Designing a Minibinder for a Flavobacterium DsrE Family Protein

The target is a DsrE family protein from an unclassified Flavobacterium, and the sequence used here may be a single domain of it. The binder is a 77-residue miniprotein with two helices.

Target sequence: MKNILLLSVFLMLVNPVKAQEKETAHRVVFQMTSAEIAEQKGLLNNIDNLIKLWKDDVTIHVVIHGPGIALVLAEKTTFKADLTRLIDSGVVFKVCENTLKQKGIDKKAIRNNMQFVPSGIAEIILKQEQGWSYIKSNF

Starting binder: SLEEVQGIKAQVRQMRRQLWIKRRRVEESQQRYRQQGLSQEDEQMFEAAKALLDAMIKPLEKMSEVLLPMILALEAQ

Backbone model:
Amino acid sequence: MKNILLLSVFLMLVNPVKAQEKETAHRVVFQMTSAEIAEQKGLLNNIDNLIKLWKDDVTIHVVIHGPGIALVLAEKTTFKADLTRLIDSGVVFKVCENTLKQKGIDKKAIRNNMQFVPSGIAEIILKQEQGWSYIKSNF
Amino acid sequence: SLEEVQGIKAQVRQMRRQLWIKRRRVEESQQRYRQQGLSQEDEQMFEAAKALLDAMIKPLEKMSEVLLPMILALEAQ
Repeated sequence: MKNILLLSVFLMLVNPVKAQEKETAHRVVFQMTSAEIAEQKGLLNNIDNLIKLWKDDVTIHVVIHGPGIALVLAEKTTFKADLTRLIDSGVVFKVCENTLKQKGIDKKAIRNNMQFVPSGIAEIILKQEQGWSYIKSNF
Repeated sequence: SLEEVQGIKAQVRQMRRQLWIKRRRVEESQQRYRQQGLSQEDEQMFEAAKALLDAMIKPLEKMSEVLLPMILALEAQ
């Protein structure tokens, strides 16, 4: 028993692990639709709290659509450094292209290191179908 | 360059994720064996494995902390 246990622990340590998103213990998609600074700050604080709790064993995507686009406007956002830090921590921000079209916003107005999706709603639906937890970011 | 620093940080983040996933798997194995009864010596072996993983994680987290100011400075240019 002891030799088998030692071997089992050793194999867990040396086996390769893929760092794919599906391999983390938690996967969460946040929906951000608010232009309000307090709600944007709340989103960033909640993300920070999850990273402190789960470290790198969590995958976090943020889908931004509607008035939430204000968070990621390069010239207008009040959270430039926070966004850079969160992107650097592996958080993925996804901007709804339909929102950009409806508001007449050029992609150049969006800060760097953003992903773009055709529809924010569709992306959230796809993530939930893949088993991700969903959080609306208005708290 | 900004791209080079961003690439290095992404590689470090992937390594950190791999180690945190391994750490969780060790914890899950420890819990399974507890259901069958673990000696204090066996408990200490699982704790040593997690401590080894923590020792590998910590310098990578420090590296990430050092690289963030470089990214912020390069973005300001």

The site has three parts. The target's N-terminal helix offers the hydrophobic side chains of Leu5, Leu6, Val9, Met12 and Leu13. A polar region, mostly loops, includes Val17 to Ala25 and Lys55 to Val58. A helical surface runs from Lys80 to Ser89, with Gly90, Arg111 and Asn113 nearby.

All structures and binding outcomes here are computed predictions, not laboratory measurements. Mutations always refer to the binder, and each mutant is compared with the parent sequence, meaning the best design up to that point.

1. Problem: Is R17K/I21T predicted to be tolerated without loss of affinity? Solution: No, predicted affinity falls sharply. In the parent, binder Arg17 hydrogen-bonds to the backbone of target Asp56 and Val58 and touches Ala19 and Thr24. Binder Ile21, one turn along helix 1, rests against target Val17, Glu23 and Thr24. The mutant cannot be placed reliably on the target. Lysine lacks arginine's spread of hydrogen-bond donors and threonine offers less nonpolar surface than isoleucine, so either could be responsible. The parent is kept.

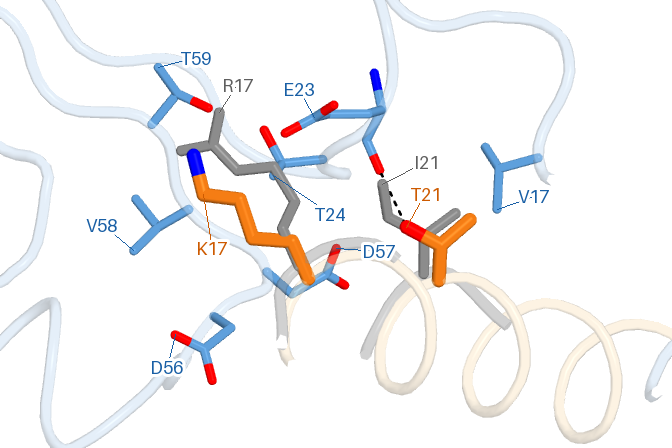
R17K/I21T near target Val17, Glu23, Thr24, Asp56 and Val58, with old side chains in gray, new ones in orange and target residues in blue. In every panel, a dashed line is a polar contact in that particular model; the text counts only contacts that most of the models share.

2. Problem: What is expected to happen to binding when the binder carries L68P? Solution: Binding is predicted to deteriorate greatly. Binder Leu68, in helix 2, lies against target Arg85 and Asp88, and with proline there no dependable binding mode emerges. Proline has no backbone NH to sustain a helix, so it probably distorts helix 2 as well as removing the leucine contact. The mutation is dropped.

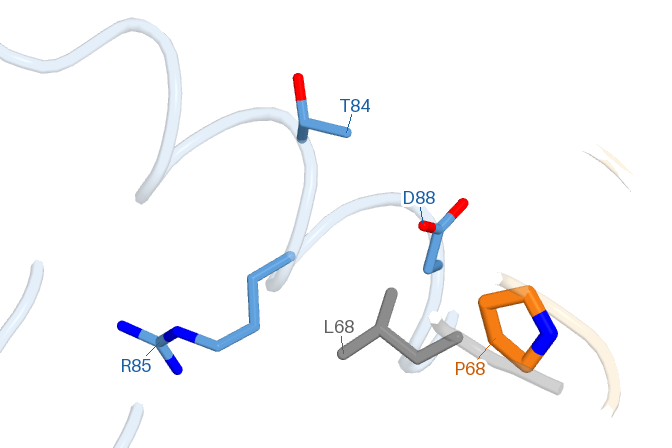
L68P beside target Thr84, Arg85 and Asp88.

3. Problem: Classify the predicted effect of Q18M on binding as increased, decreased or unchanged. Solution: Essentially unchanged. Binder Gln18, in helix 1, hydrogen-bonds to the backbone of target Val17 and touches Ala19, whereas methionine only grazes target Asn15 and Gln20. Binder Ile21 also loses target Val17, and binder Lys22 loses its hydrogen bonds to the backbone of target Leu13 and Asn15. These contacts appear dispensable, but nothing is gained and the parent stays.

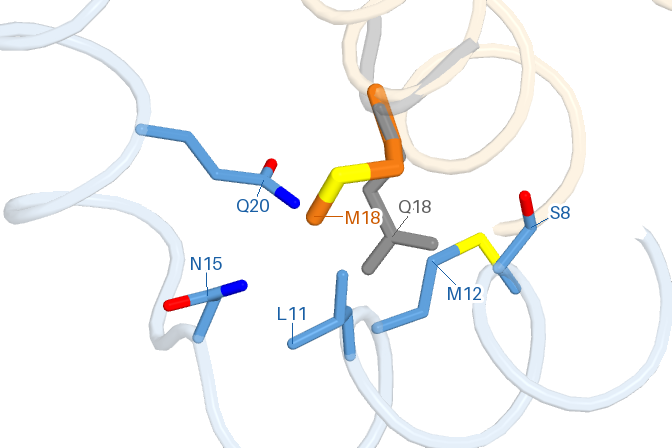
Q18M near target Met12, Asn15 and Gln20, with the old binder laid onto the new pose.

4. Problem: Would the Q6T/I71S mutant be expected to beat the parent at binding the target? Solution: Probably not; they come out about even. Binder Gln6, early in helix 1, only brushes target Asn113, and threonine makes no lasting contact. Binder Ile71, in helix 2, skims target Thr84 and Asp88, while serine skims Asp88 alone. Both positions sit at the rim, where smaller side chains seem to cost little. Neither mutation is retained.

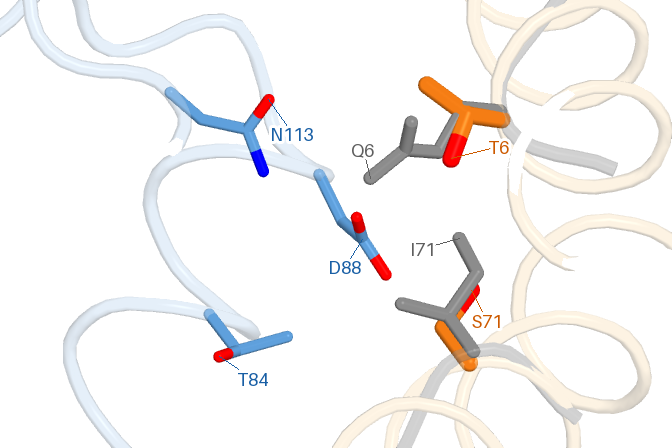
Q6T/I71S with target Thr84, Asp88 and Asn113.

5. Problem: For I21H/K22Q, in which direction, if any, does predicted binding move? Solution: Steeply downward. The mutations replace binder Ile21, which contacts target Val17, Glu23 and Thr24, and binder Lys22, which touches target Leu13 and Val17 and hydrogen-bonds to the backbone of Leu13 and Asn15. The mutant's position on the target is uncertain. Mutant 3 lost those hydrogen bonds harmlessly, which casts suspicion on the polar ring at position 21, although the pair does not separate the two effects. The parent stands.

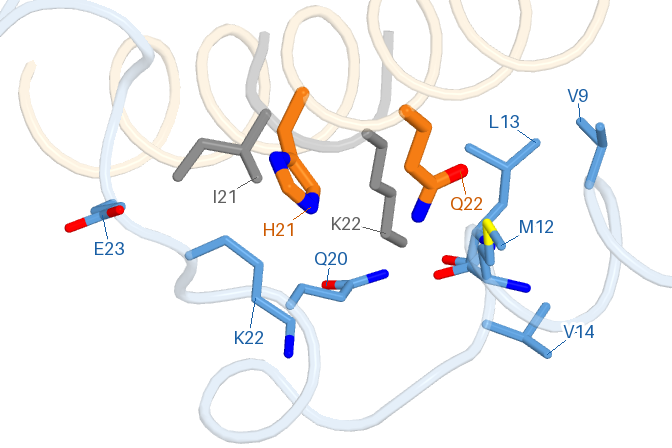
I21H/K22Q near target Met12, Leu13, Gln20, Lys22 and Glu23.

6. Problem: Does the prediction allow I21F without loss of affinity? Solution: No, predicted affinity is plainly lower. The fit of binder Ile21 against target Val17, Glu23 and Thr24 gives way to a complex that cannot be modelled with confidence. Phenylalanine is also hydrophobic, so this single mutation suggests that size and shape matter here, with a bulky ring fitting the loop poorly. Ile21 stays.

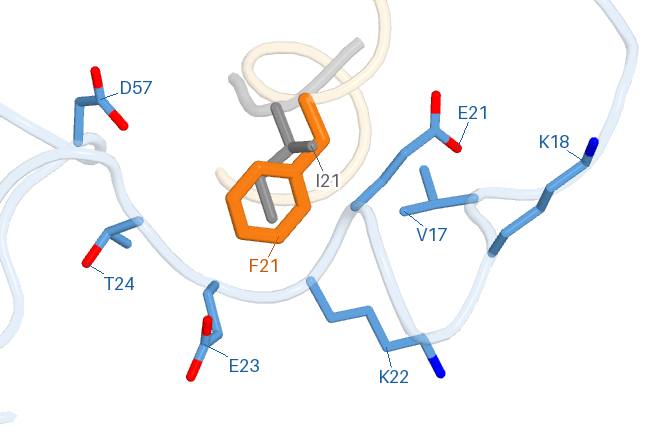
I21F near target Val17, Lys22, Glu23, Thr24 and Asp57.

7. Problem: What happens to modelled binding when the binder carries W20K? Solution: It deteriorates severely. Binder Trp20, in helix 1, lays its broad ring against target Lys55 and Asp56, and the lysine mutant finds no convincing placement. Lysine could in principle pair with Asp56, but it gives up the flat surface and brings a positive charge near Lys55, which may explain the loss. Trp20 stays.

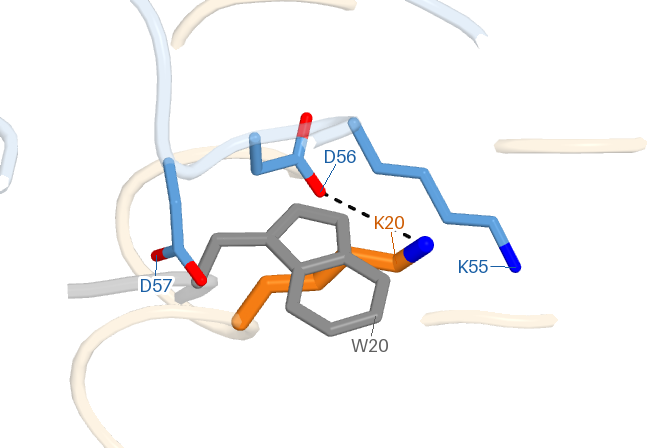
W20K beside target Lys55, Asp56 and Asp57.

8. Problem: Is predicted binding increased, decreased or unchanged by Q6E? Solution: About unchanged. Where binder Gln6 only brushed target Asn113, glutamate forms a hydrogen bond to it. Meanwhile, binder Arg17 loses its hydrogen bond to the backbone of target Val58. The two may offset each other, or an exposed bond at the rim may simply be worth little. The parent is kept.

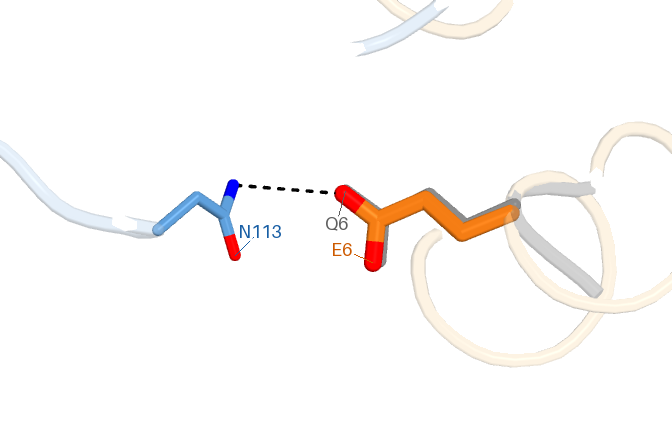
Q6E beside target Asn113.

9. Problem: Assuming the K22Y mutant were built, would it be predicted to beat the parent? Solution: Most likely yes, by a clear margin. Tyrosine gives up the contacts of binder Lys22 with target Leu13, Asn15 and Val17, and only lightly touches target Ser8. The binder shifts: its Gln14 gains target Val17 and a backbone hydrogen bond to Gln20, and its Arg17 trades target Ala19 for Gln20. Binder Gln18 leaves target Val17 and Ala19. Tyrosine's own contact does not explain the gain, which may come from the new seating. This mutant becomes the parent sequence.

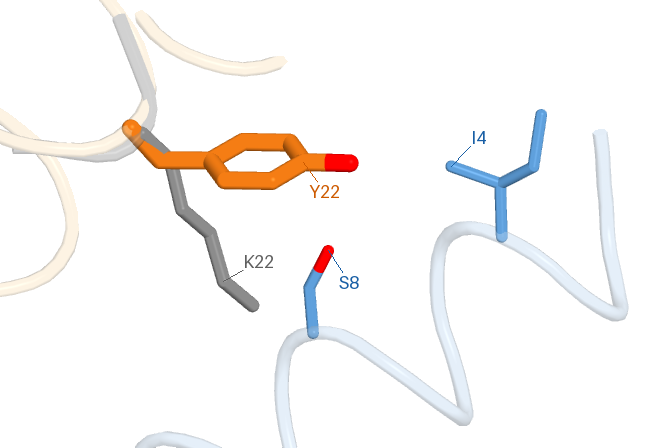
K22Y near target Ile4 and Ser8, with the old binder laid onto the new pose.

10. Problem: Indicate the direction of any change in predicted binding for K9H. Solution: Clearly upward. In the current parent, binder Lys9 in helix 1 touches target Asp88 but no longer forms the salt bridge of the starting design. Histidine keeps the contact and adds a hydrogen bond to Asp88. A shorter, less flexible donor may engage this aspartate more steadily. K9H joins K22Y in the parent.

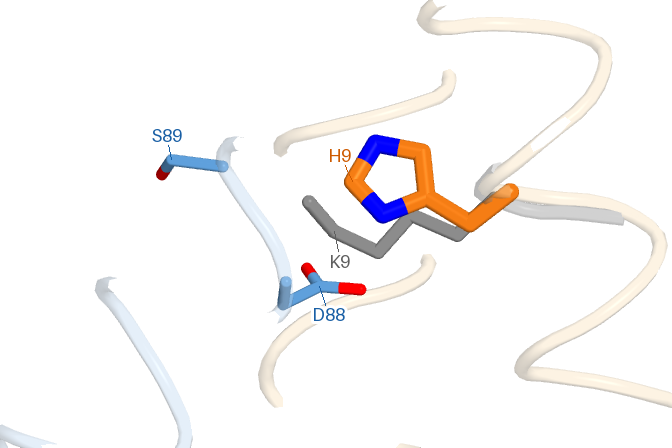
K9H beside target Asp88 and Ser89.

11. Problem: Is H9S/R25F tolerated without loss of predicted affinity? Solution: Yes, and predicted affinity even improves greatly. Binder Ser9 keeps the hydrogen bond to target Asp88 without histidine's wider contact. Further along helix 1, Phe25 gives up the salt bridge from binder Arg25 to target Glu23 and has no persistent partner. In helix 2, binder Leu53 now meets target Val9 and binder Met56 meets target Leu13, while binder Arg13 loses its packing against target Asp88 and binder Gln14 loses target Val17 and Gln20. Better burial of the target's hydrophobic helix could explain the gain, but neither mutation can be credited alone. Both enter the parent.

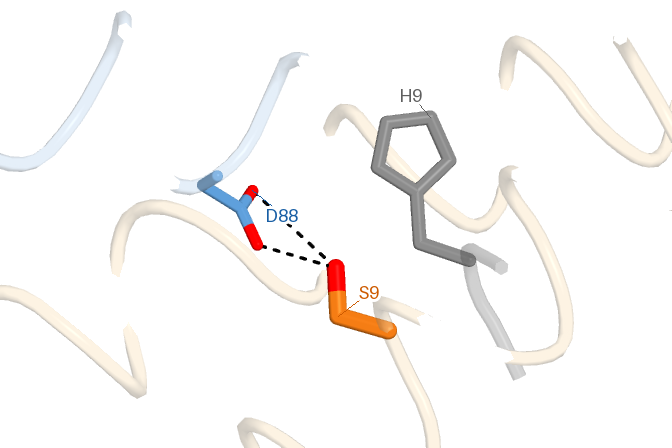
H9S beside target Asp88.

12. Problem: How is binding expected to respond to R24K/E75Q? Solution: It is predicted to deteriorate sharply. In helix 1, Lys24 preserves the salt bridge from binder Arg24 to target Asp57, but loses target Ala25 and the hydrogen bond to the backbone of Glu23. In helix 2, Gln75 still hydrogen-bonds to target Thr84 and adds a contact with Lys80, but lacks the charge for Glu75's salt bridge to target Arg111. The binder moves, gaining a few contacts while its Trp20 loses target Lys55 and its Ile21 loses target Thr24. Either substitution may be the costly one, and both are discarded.

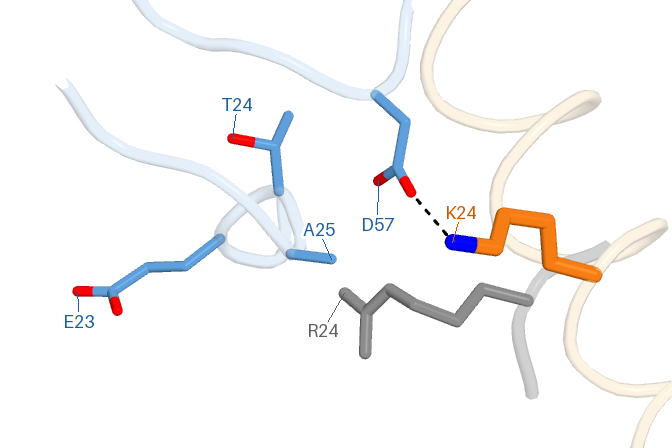
R24K near target Glu23, Thr24, Ala25 and Asp57.

13. Problem: Classify predicted binding with L68K/E75R as increased, decreased or unchanged. Solution: Greatly decreased. Binder Leu68 normally rests on target Arg85 and Asp88, and binder Glu75 engages target Thr84 and Arg111. No trustworthy arrangement is found for the mutant. Each new positive charge would face a target arginine, so repulsion is plausible at either position. The parent is kept.

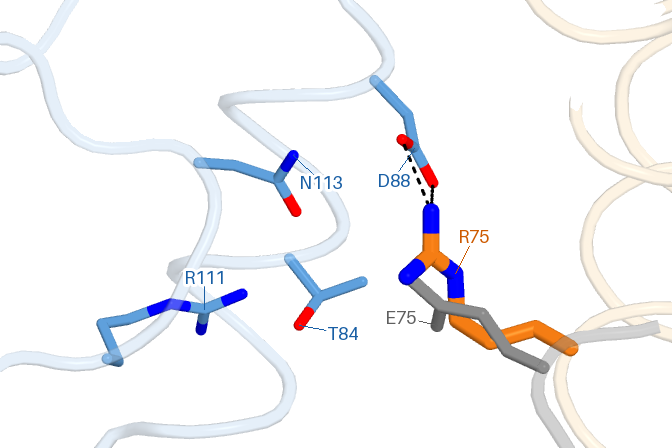
E75R near target Thr84, Asp88, Arg111 and Asn113.

14. Problem: Would the M15I mutant be predicted to outdo the parent at binding? Solution: Probably not; they are about level. Neither methionine nor isoleucine at this helix 1 position holds a contact with the target. Binder Met45 loses target Met1 and binder Met56 loses target Leu13, with no evident cost. The parent stays.

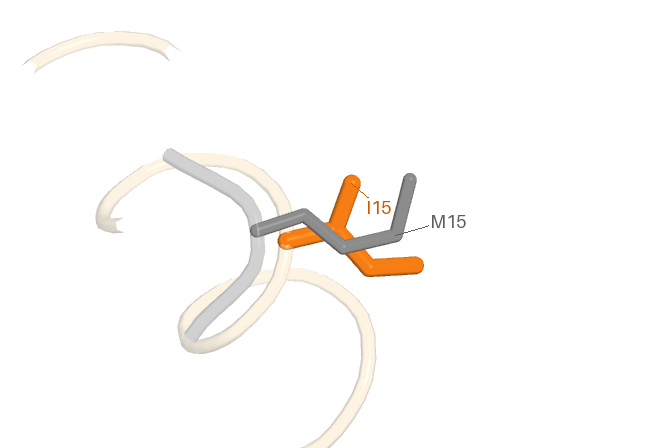
M15I, with no target residue close enough to be drawn.

15. Problem: Which way, if at all, does A76E move predicted binding? Solution: There is no real change. Binder position 76, at the end of helix 2, stays clear of the target as either alanine or glutamate, so the added charge has no partner. Binder Leu53 loses target Val9 without apparent penalty, which cautions against crediting that one contact for mutant 11. The mutation is not kept.

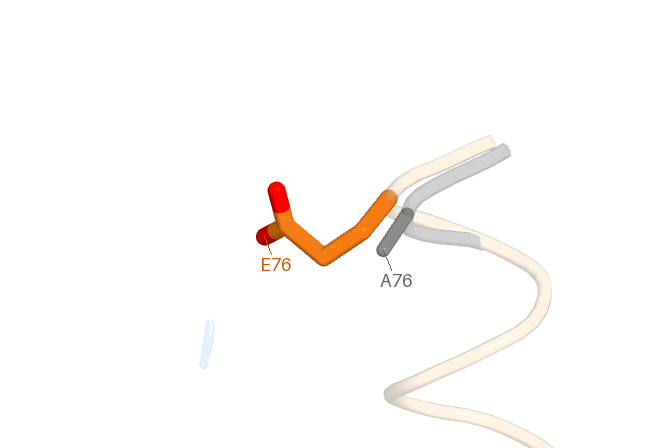
A76E, with no target residue near enough to be drawn.

16. Problem: Is Q18D/I21L expected to be tolerated without loss of affinity? Solution: No, predicted affinity plainly drops. Binder position 18 now lacks a stable target contact with either side chain. Binder Ile21 touches target Lys22 and Thr24, whereas leucine reaches only Thr24. The binder shifts, and although its Glu75 gains target Lys80, its Met45 loses target Met1 and Lys2 and its Leu53 loses target Val9. Leucine's different branching may fit the loop less well, but aspartate, a poor helix former, could also contribute. The parent stands.

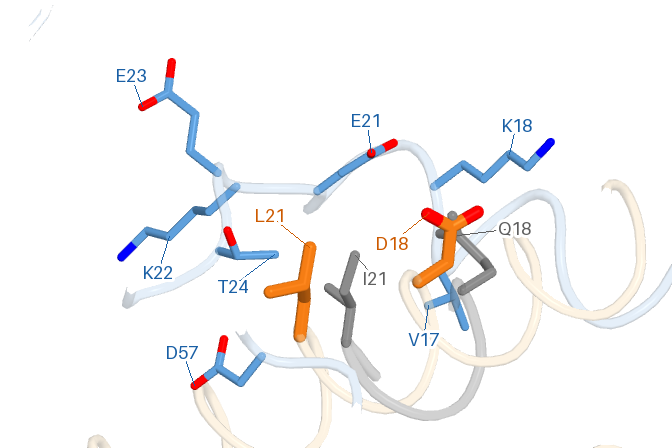
Q18D/I21L near target Val17, Lys22, Glu23, Thr24 and Asp57.

17. Problem: What happens to computed binding when the binder carries R16L? Solution: It plainly deteriorates. Binder Arg16, in helix 1, both touches target Asp56 and forms a salt bridge with it, while leucine keeps only the touch. Binder Arg13 takes up a salt bridge to Asp56 and loses target Gly90. Binder Glu41 and Phe46 gain target Lys2 and Leu5, respectively. These gains apparently do not replace a positive charge at position 16, perhaps because the binder's own acidic Glu61 also lies near Asp56. Arg16 stays.

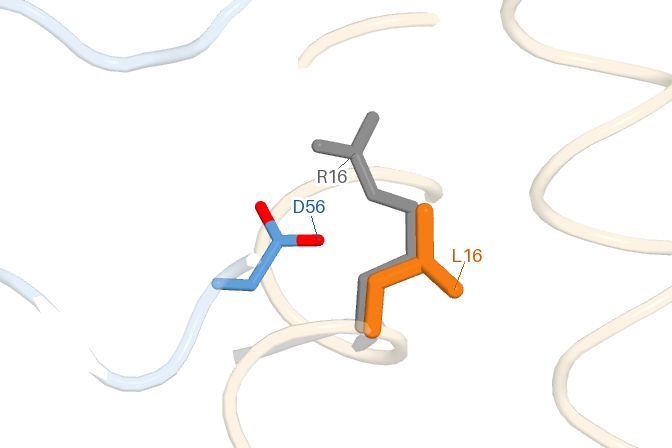
R16L beside target Asp56.

The best design overall is mutant 11, which differs from the start by K9S/K22Y/R25F. It is predicted to bind far better than the starting design, and its interface is modelled with confidence.

Final binder: SLEEVQGISAQVRQMRRQLWIYRRFVEESQQRYRQQGLSQEDEQMFEAAKALLDAMIKPLEKMSEVLLPMILALEAQ

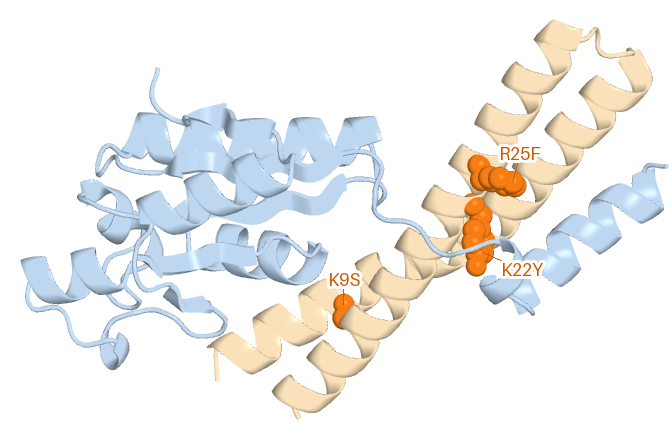
The whole final complex, with the target in pale blue, the binder in pale orange and side chains that differ from the start as orange spheres.

Against the target's polar loops, the predictions favor an intact face of binder helix 1. Single mutations support a positive charge at position 16 for target Asp56, the broad ring of Trp20 over target Lys55 and Asp56, and the compact, branched Ile21 against target Lys22 and Thr24. Binder Arg17 and Arg24 hydrogen-bond to the target's backbone and look worth keeping, though each was changed only within a pair.

On the helical surface, the predictions favor a hydrogen-bond donor at binder position 9 for target Asp88, nonpolar Leu68 against target Arg85 and Asp88, and acidic Glu75 for target Thr84 and Arg111, this last inferred from double mutants. Binder Arg13 and Leu72 also contact this surface but are untested. The target's N-terminal helix is covered by hydrophobic binder residues Leu19, Met45, Leu52, Leu53 and Met56, also untested. Binder Tyr22 and Phe25 belong to the favored design despite making little direct contact, while the mutations tried at positions 6, 15, 71 and 76, and Q18M, make little difference.

The predictions argue against proline at position 68, a bulky ring at 21, lysine at 20, leucine at 16, and placing positive charges at 68 and 75 together, opposite the target's arginines.